Changing a minibinder against the dATP/dGTP diphosphohydrolase N-terminal domain-containing protein

Target sequence: MSDTPPYAGLRSVLMSALEQAANGKGSDRHGNGLPFTDQPMMEIGRMTGAGGPAFQAMKKSQEALGMIRRGQDKAAEAELLGAINYLAGAILLIREGRA

Starting minibinder: SEIEELADTPWLQEVKKIVQEEPDPGKAMELFNALLDEVEKFYEETDDEEKTAKKFGITKKQLRAILAFASE

In silico complex, binder last:
Amino acid sequence: MSDTPPYAGLRSVLMSALEQAANGKGSDRHGNGLPFTDQPMMEIGRMTGAGGPAFQAMKKSQEALGMIRRGQDKAAEAELLGAINYLAGAILLIREGRA
Amino acid sequence: SEIEELADTPWLQEVKKIVQEEPDPGKAMELFNALLDEVEKFYEETDDEEKTAKKFGITKKQLRAILAFASE
């Protein structure tokens, strides 16, 4: 009998988002070698509040839908993982008192 | 002892207003992205980080973040 945890799929997706952010593969937008809190999305958030990163997550979601319609499923997944990381950034800004 | 405090330029005032006050999130996102595109366009035309940062009332670090952010 498999001991598949009830949230294994969710955990896998969130771990993929973390991996994409932490390793910088496929993009230098992560500020390679910088802590997540020092990366461009966080600088925008400190300037704008959490709205900036949240708006980018919305934009990434729109772009991913276009990619899906064009059959570009791997690219769409990468965009959506980026959107998850923008939302994580927005949450961190809320926790810093910069909503 | 004095923190560098620059008066917000009209651009920065508009960014803050949209983020804080626009009630329609889709419209707010579109307006926000248009304002970022304005910065990117000016930088592309001048190829000058310092001039661009000064025009929009932001630091060079903030400008680089905007350019990275807008190109995604």
């Amino acid at each position: 009998m498999s001991d598949t945890p009830p949230y294994a799929g969710l955990r896998s997706v969130l771990m993929s988002a973390l991996e994409q952010a932490a390793n910088g593969k496929g993009s230098d937008r992560h500020g390679n070698g910088l802590p997540f809190t020092d990366q461009p999305m966080m600088e925008i958030g400190r300037m704008t509040g959490a709205g900036g990163p949240a708006f980018q997550a919305m934009k990434k979601s729109q772009e991913a839908l276009g990619m899906i319609r064009r059959g570009q499923d791997k690219a769409a997944e990468a965009e959506l993982l980026g959107a998850i990381n923008y939302l994580a950034g927005a949450i961190l800004l809320i926790r810093e008192g910069r909503a | 002892s004095e923190i560098e405090e620059l008066a917000d330029t009209p651009w920065l005032q508009e960014v803050k207003k949209i983020v804080q006050e626009e009630p329609d999130p889709g419209k707010a996102m579109e307006l926000f992205n248009a304002l970022l595109d304005e910065v990117e366009k000016f930088y592309e035309e001048t190829d000058d980080e310092e001039k661009t940062a000064k025009k929009f009332g932001i630091t060079k670090k903030q400008l680089r973040a905007i350019l990275a952010f807008a190109s995604e």

Every structure and outcome here is a computer prediction, and none is a laboratory measurement.

1. The first candidate carries p.Met29Asn/p.Ala65Leu. Binder Met29, in helix 2, lies against target Phe55, Met58 and Lys59, while Ala65, in helix 4, meets target Pro40, Glu43 and Ile44. The candidate underperforms the starting design in silico, and its placement on the target becomes uncertain. Asparagine may be too polar for the first site, or leucine too bulky for the second. The starting design remains the running best.

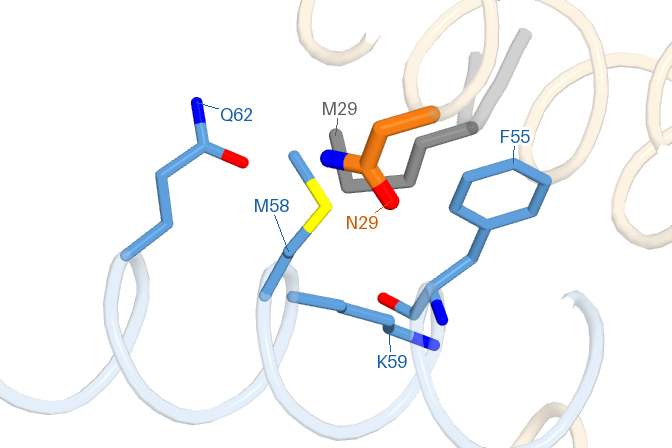
The p.Met29Asn mutation near target Phe55, Met58, Lys59 and Gln62, with the old side chain gray, the new one orange and target residues blue. Each close-up shows one of several predicted models, with close polar atoms joined by dashes; only those that persist from model to model count as bonds in the text.

2. In p.Phe32Leu/p.Lys61Asn, the binder gives up a helix 2 ring resting on target Gly52 and Phe55, and a helix 4 lysine that forms a salt bridge with target Glu43. In silico, the pair underperforms and is dropped. No reliable binding arrangement emerges. Leucine offers less flat surface and asparagine has no positive charge, so either loss could be responsible.

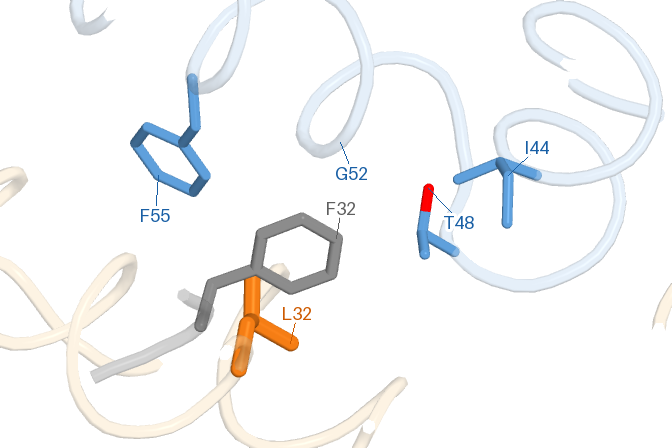
The p.Phe32Leu mutation with target Ile44, Thr48, Gly52 and Phe55.

3. Next comes p.Gln62Trp/p.Glu72Asp. Binder Gln62, in helix 4, touches target Met47. Glu72, at the binder's C-terminus, makes a backbone hydrogen bond with target Lys60 and a hydrogen bond with Tyr86. This candidate roughly matches the running best in silico and is not kept. Trp62 still meets Met47, while the shorter Asp72 only grazes target Arg29. Both changes may matter little here, or their effects may cancel.

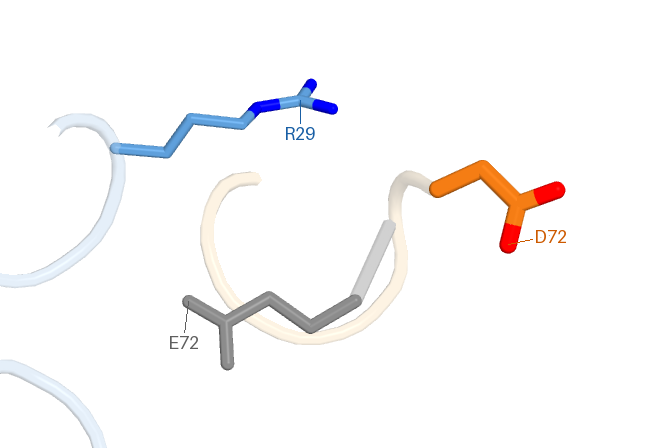
The p.Glu72Asp mutation near target Arg29, with the old binder laid onto the new pose.

4. On its own, p.Glu72Gln swaps an acid for an amide at the binder residue that bonds with target Lys60 and Tyr86. Performance in silico is essentially level, and the running best stands. Gln72 only brushes those residues, which suggests that the hydrogen bonds contribute little in this version of the complex.

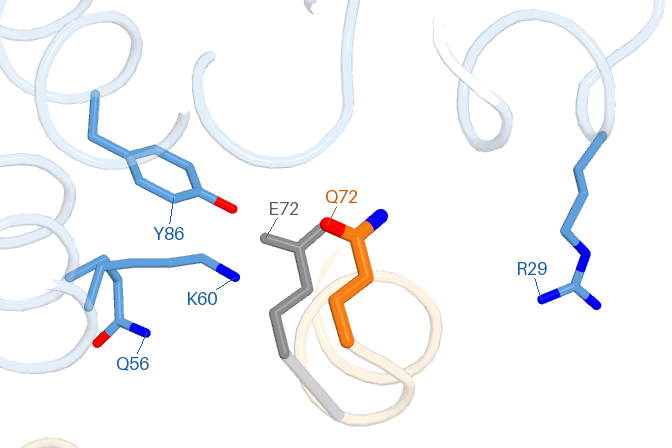
The p.Glu72Gln mutation with target Arg29, Gln56, Lys60 and Tyr86.

5. The mutation p.Asn33Phe replaces a polar residue in binder helix 2 that makes only glancing contact with target Gln56 and Lys59. It outperforms the running best in silico by a wide margin and is carried forward. Phe33 settles against target Phe55, Gln56 and Lys59, and binder Glu72 now also leans on target Tyr86. The ring probably covers surface that asparagine left open, pairing with the target's aromatic ring and the nonpolar stems of its glutamine and lysine.

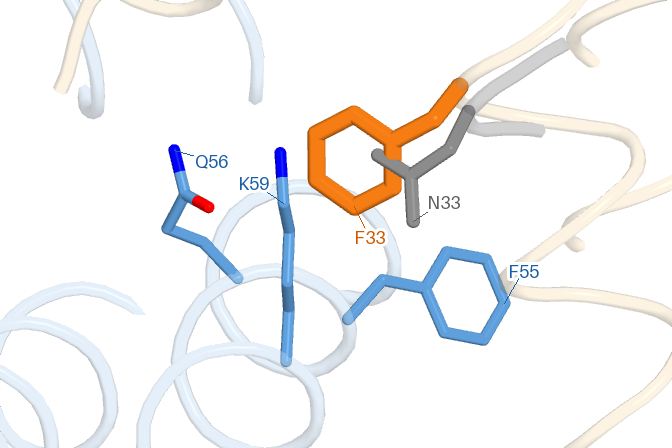
The p.Asn33Phe mutation with target Phe55, Gln56 and Lys59.

6. With p.Met29Ala, the binder side chain spanning target Phe55, Met58 and Lys59 shrinks to a methyl group. The result underperforms in silico, so methionine stays. Ala29 reaches only Phe55, and binder Glu72 no longer nestles against target Tyr86. Methionine's long, flexible, nonpolar chain appears to be needed to cover this patch.

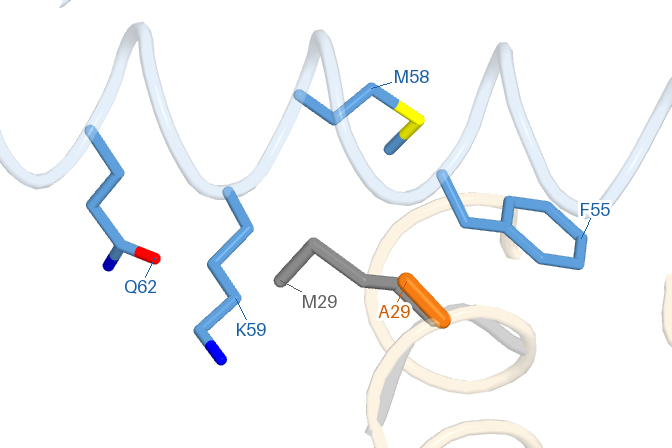
The p.Met29Ala mutation with target Phe55, Met58, Lys59 and Gln62.

7. This candidate combines p.Val19Thr/p.Phe69Thr. Val19, in binder helix 1, skims target Thr48, Gly51 and Phe55. Phe69, in helix 4, sits among target Met41, Ile44, Pro53, Gln56 and Tyr86, with a backbone hydrogen bond to Gln56. The combination underperforms in silico and is set aside. Thr19 rests against Phe55, but Thr69 retains only Ile44. Contacts shift elsewhere too: binder Trp11 meets target Met47, Ala65 leaves target Glu43, and Glu72 gains a salt bridge to Lys60 while losing other contacts. Vacating the ring's pocket is the likelier cost, though neither mutation is tested alone.

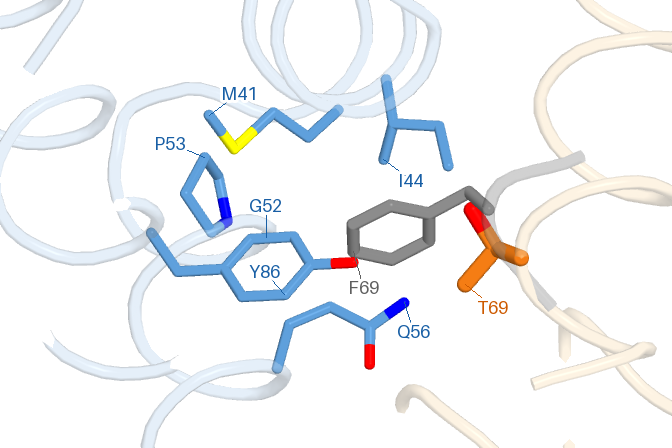
The p.Phe69Thr mutation with target Met41, Ile44, Gly52, Pro53, Gln56 and Tyr86.

8. Binder Ile66, in helix 4, fits against target Ile44 and Met47, and p.Ile66Tyr puts a phenol ring in its place. The candidate underperforms heavily in silico and is discarded. The prediction cannot place it on the target with confidence. A plausible reading is that this nonpolar site has too little room for a long, rigid side chain with a polar tip.

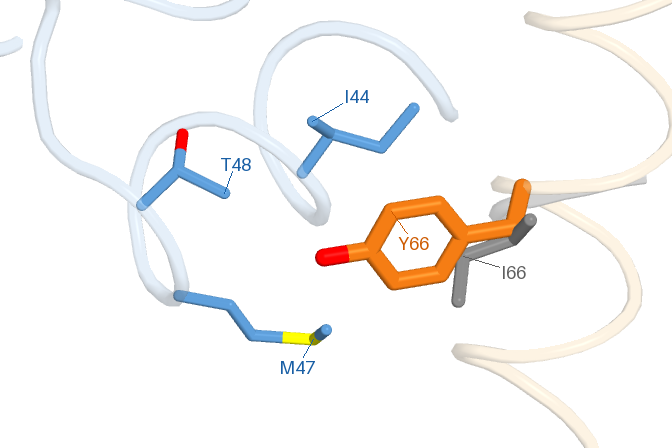
The p.Ile66Tyr mutation with target Ile44, Met47 and Thr48.

9. The pair p.Ser71Thr/p.Glu72Pro alters the binder's C-terminal end. Ser71 has a backbone hydrogen bond with target Arg29. Glu72 by now touches and hydrogen-bonds with target His30 and Tyr86, besides its backbone bond with Lys60. In silico this candidate underperforms severely, leaving the running best unchanged. Neither new residue holds a lasting contact with the target. Proline restricts the backbone and lacks a polar side chain, while branched threonine is less comfortable in a helix, so both could unsettle this end.

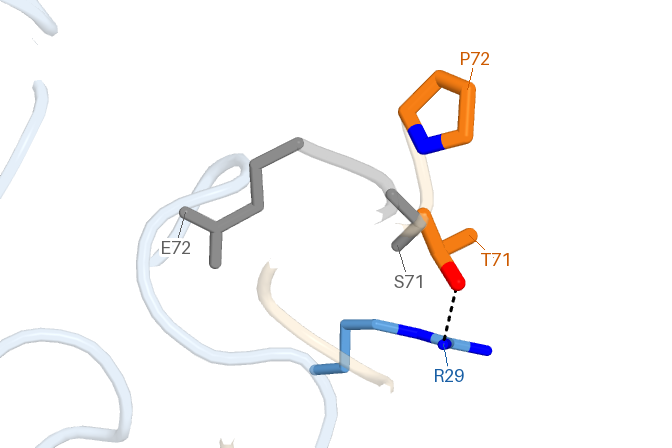
The p.Ser71Thr/p.Glu72Pro mutations near target Arg29, with the old binder laid onto the new pose.

10. In p.Lys16Arg/p.Ala28Gly, binder Lys16 of helix 1 starts out just within reach of target Met47 and Thr48, and Ala28 of helix 2 rests on target Phe55. The candidate outperforms the running best in silico, and both mutations are kept. Arg16 hydrogen-bonds to the backbone of Met47, a job that suits its long chain and donor-rich tip. Gly28 hardly meets Phe55, but binder Val19 now sits firmly against target Gly51 and Phe55. The new bond, a closer approach allowed by glycine, or both may explain the gain.

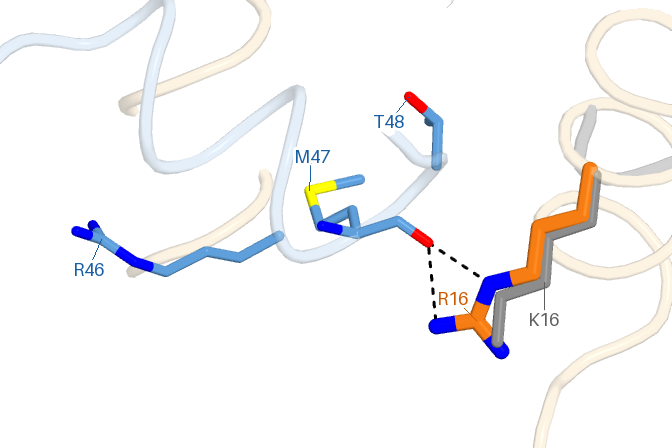
The p.Lys16Arg mutation with target Arg46, Met47 and Thr48.

11. The candidate p.Glu5Leu/p.Met29Ala changes a binder loop residue with no persistent target contact, along with the methionine covering target Phe55, Met58 and Lys59. It underperforms in silico and goes no further. Leu5 also stays clear of the target, and Ala29 again keeps only Phe55. Given candidate 6, shortening the methionine could be enough to account for this.

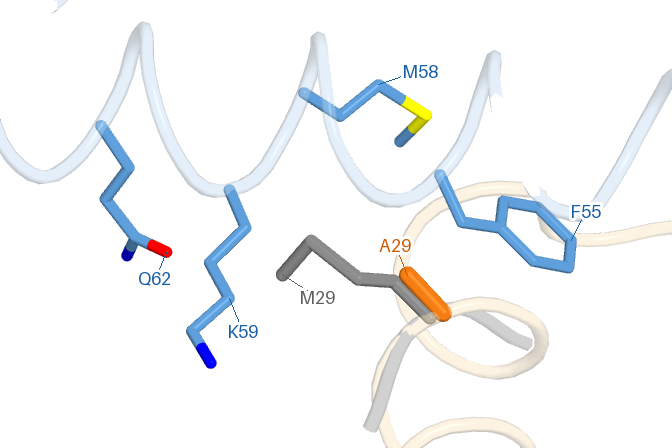
The p.Met29Ala mutation beside target Phe55, Met58, Lys59 and Gln62.

12. Two binder isoleucines are trimmed in p.Ile18Ala/p.Ile66Val. Ile18, in helix 1, has no regular partner on the target, whereas Ile66 contacts target Ile44 and Met47. Together the mutations outperform the running best in silico, and this candidate takes its place. Ala18 lightly touches target Phe55, Val66 keeps Ile44 but leaves Met47, and binder Phe32 gains contact with Ile44. Smaller side chains may let the helices seat more closely. That would fit the result with tyrosine at 66, but neither mutation can be credited alone.

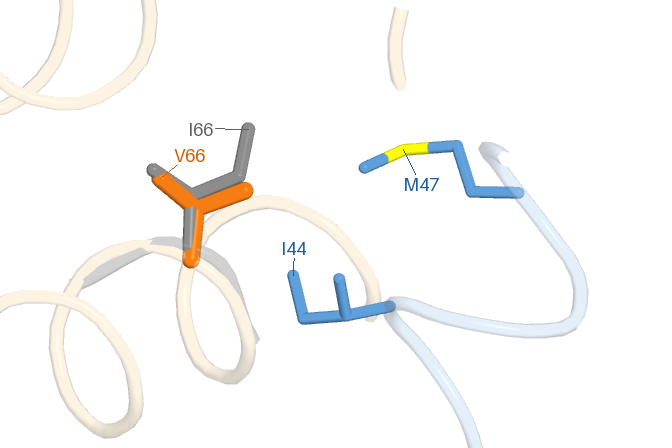
The p.Ile66Val mutation with target Ile44 and Met47.

13. Now p.Pro25Val/p.Glu72Gln is applied. Pro25, in binder helix 2, grazes target Phe55 and Met58. Glu72 lies against target His30 and Tyr86 and has hydrogen bonds with Lys60 and Tyr86. This pairing underperforms in silico and is not adopted. Val25 gains a firmer contact with Met58, and Gln72 keeps the hydrogen bonds but loses the close fit against His30 and Tyr86. Binder Val19 also slips from target Gly49, and Met29 from target Lys59. The losses seem to outweigh the added contact.

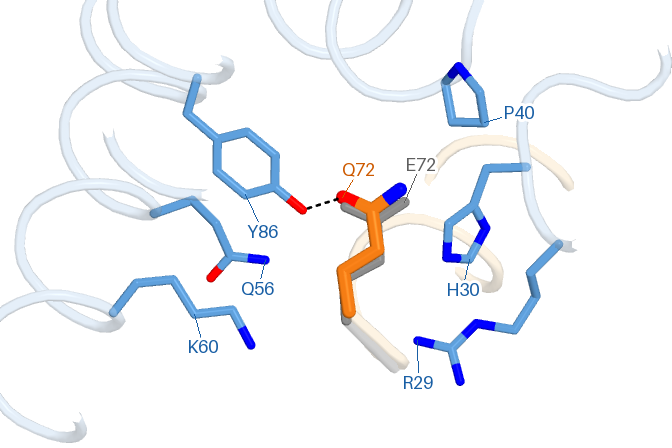
The p.Glu72Gln mutation with target Arg29, His30, Pro40, Gln56, Lys60 and Tyr86.

14. Here p.Glu72Gln is the only mutation, removing the side-chain charge from the binder residue that meets target His30, Lys60 and Tyr86. It underperforms in silico, and glutamate is retained. The hydrogen bonds survive, but the snug contact with His30 and Tyr86 does not. The same mutation made no real difference in candidate 4, so the acid may matter only once the binder's end is seated more closely in this basic neighborhood.

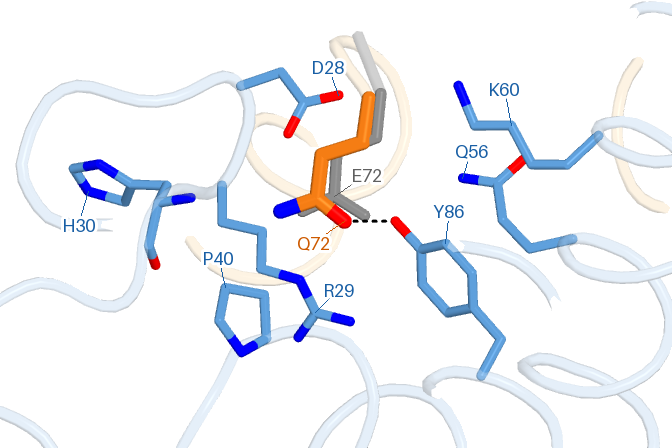
The p.Glu72Gln mutation with target Asp28, Arg29, His30, Pro40, Gln56, Lys60 and Tyr86.

15. Both mutations of p.Met29Ala/p.Leu31Ala fall in binder helix 2, where Met29 covers target Phe55, Met58 and Lys59 and Leu31 has no stable target contact. The candidate underperforms by a large margin in silico and is rejected. Ala29 holds only Phe55, Ala31 remains off the interface, and binder Val19 loses target Gly49. The drop is steeper than with the earlier Ala29 candidates, hinting that Leu31 supports the binder's own fold.

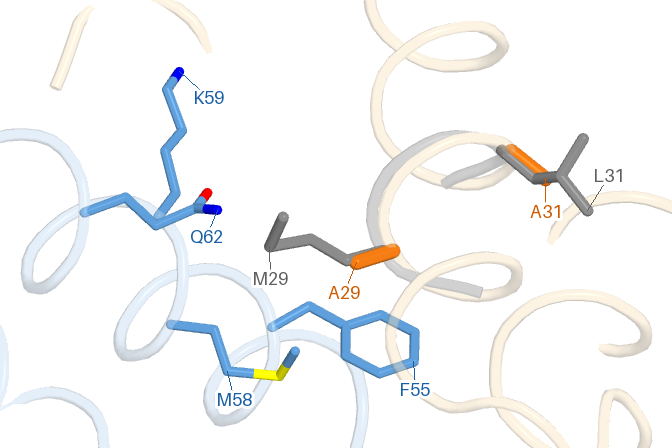
The p.Met29Ala/p.Leu31Ala mutations, shown with target Phe55, Met58, Lys59 and Gln62.

16. The mutation p.Val19Asn puts an amide where binder valine nestles against target Thr48, Gly49, Gly51 and Phe55. In silico it underperforms sharply, so valine stays. The modelled complex no longer has a dependable arrangement. Glycines leave a shallow surface that a compact nonpolar group can cover, whereas asparagine would probably be buried there without suitable hydrogen-bond partners.

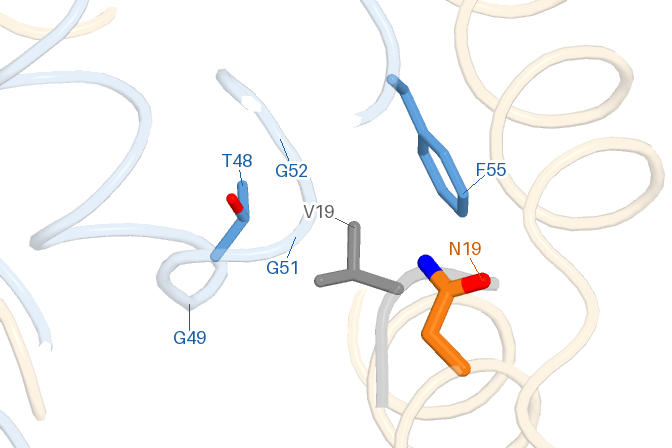
The p.Val19Asn mutation with target Thr48, Gly49, Gly51, Gly52 and Phe55, with the variant laid onto the earlier design's pose.

17. In p.Gln13Lys/p.Glu72Gln, a helix 1 residue that does not regularly meet the target changes along with the binder glutamate beside target His30, Lys60 and Tyr86. The candidate underperforms in silico, and the running best holds. Lys13 finds no target partner, Gln72 preserves the glutamate's contacts, and binder Val66 even gains target Met47. The contacts do not explain the result, though the lost negative charge is a possible cause shared with candidate 14.

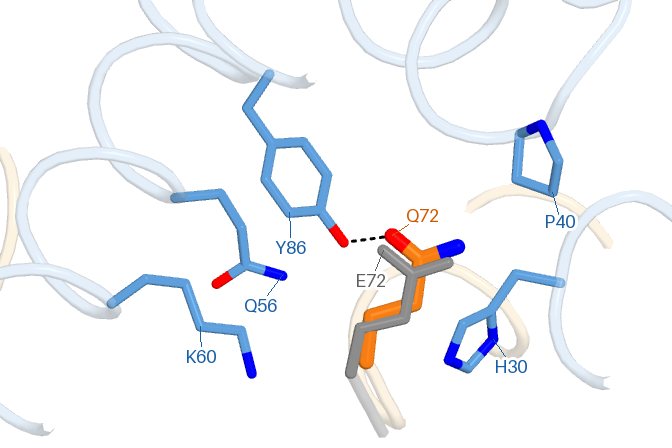
The p.Glu72Gln mutation with target His30, Pro40, Gln56, Lys60 and Tyr86.

18. The pair p.Leu12Ile/p.Phe32Leu changes binder Leu12, which rests on target Met47 from helix 1, and Phe32, which spans target Ile44, Gly52 and Phe55. It greatly underperforms in silico and is not kept. Ile12 only skims Met47, Leu32 retains just Phe55, and binder Val19 loses target Gly49. Both replacements are nonpolar, so shape is the likely issue, although their separate effects are unknown.

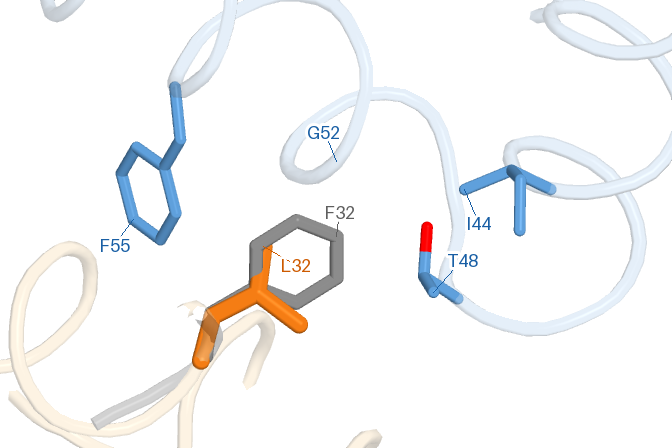
The p.Phe32Leu mutation beside target Ile44, Thr48, Gly52 and Phe55.

The overall best is candidate 12, which carries p.Lys16Arg/p.Ile18Ala/p.Ala28Gly/p.Asn33Phe/p.Ile66Val. It far outperforms the starting design in silico, and its interface is predicted with confidence.

Final minibinder: SEIEELADTPWLQEVRKAVQEEPDPGKGMELFFALLDEVEKFYEETDDEEKTAKKFGITKKQLRAVLAFASE

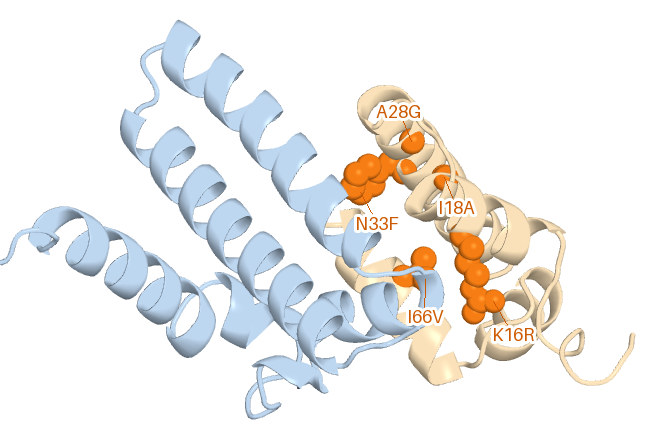
The whole final complex, with the target pale blue, the binder pale orange and the side chains that differ from the start as orange spheres.

The predictions favor broad nonpolar coverage around target Phe55. On the binder, that means an aromatic ring at 33, the clearest single gain, along with a long methionine at 29 and a compact valine at 19. They also appear to favor rings at 32, over target Ile44 and Gly52, and at 69, among target Met41, Ile44, Pro53 and Tyr86, though those positions change only in pairs. Near target Pro40 and Ile44, small residues fit, namely binder Ala65, Val66 and Ala68, while Leu12, Val15 and Gln62 cover target Met47 and Thr48.

Around this core, the favored design has polar anchors. Binder Arg16 and Gln20 bond to the backbone of target Met47 and Thr48, Lys61 pairs with target Glu43, and Glu72 sits by target His30, Lys60 and Tyr86. The predictions argue against tyrosine at binder position 66, asparagine at 19, alanine at 29 and, in the later designs, glutamine at 72. With less certainty, they also discourage shrinking Phe32 or Phe69, placing proline at the C-terminus, and trimming Leu31, which may support the fold.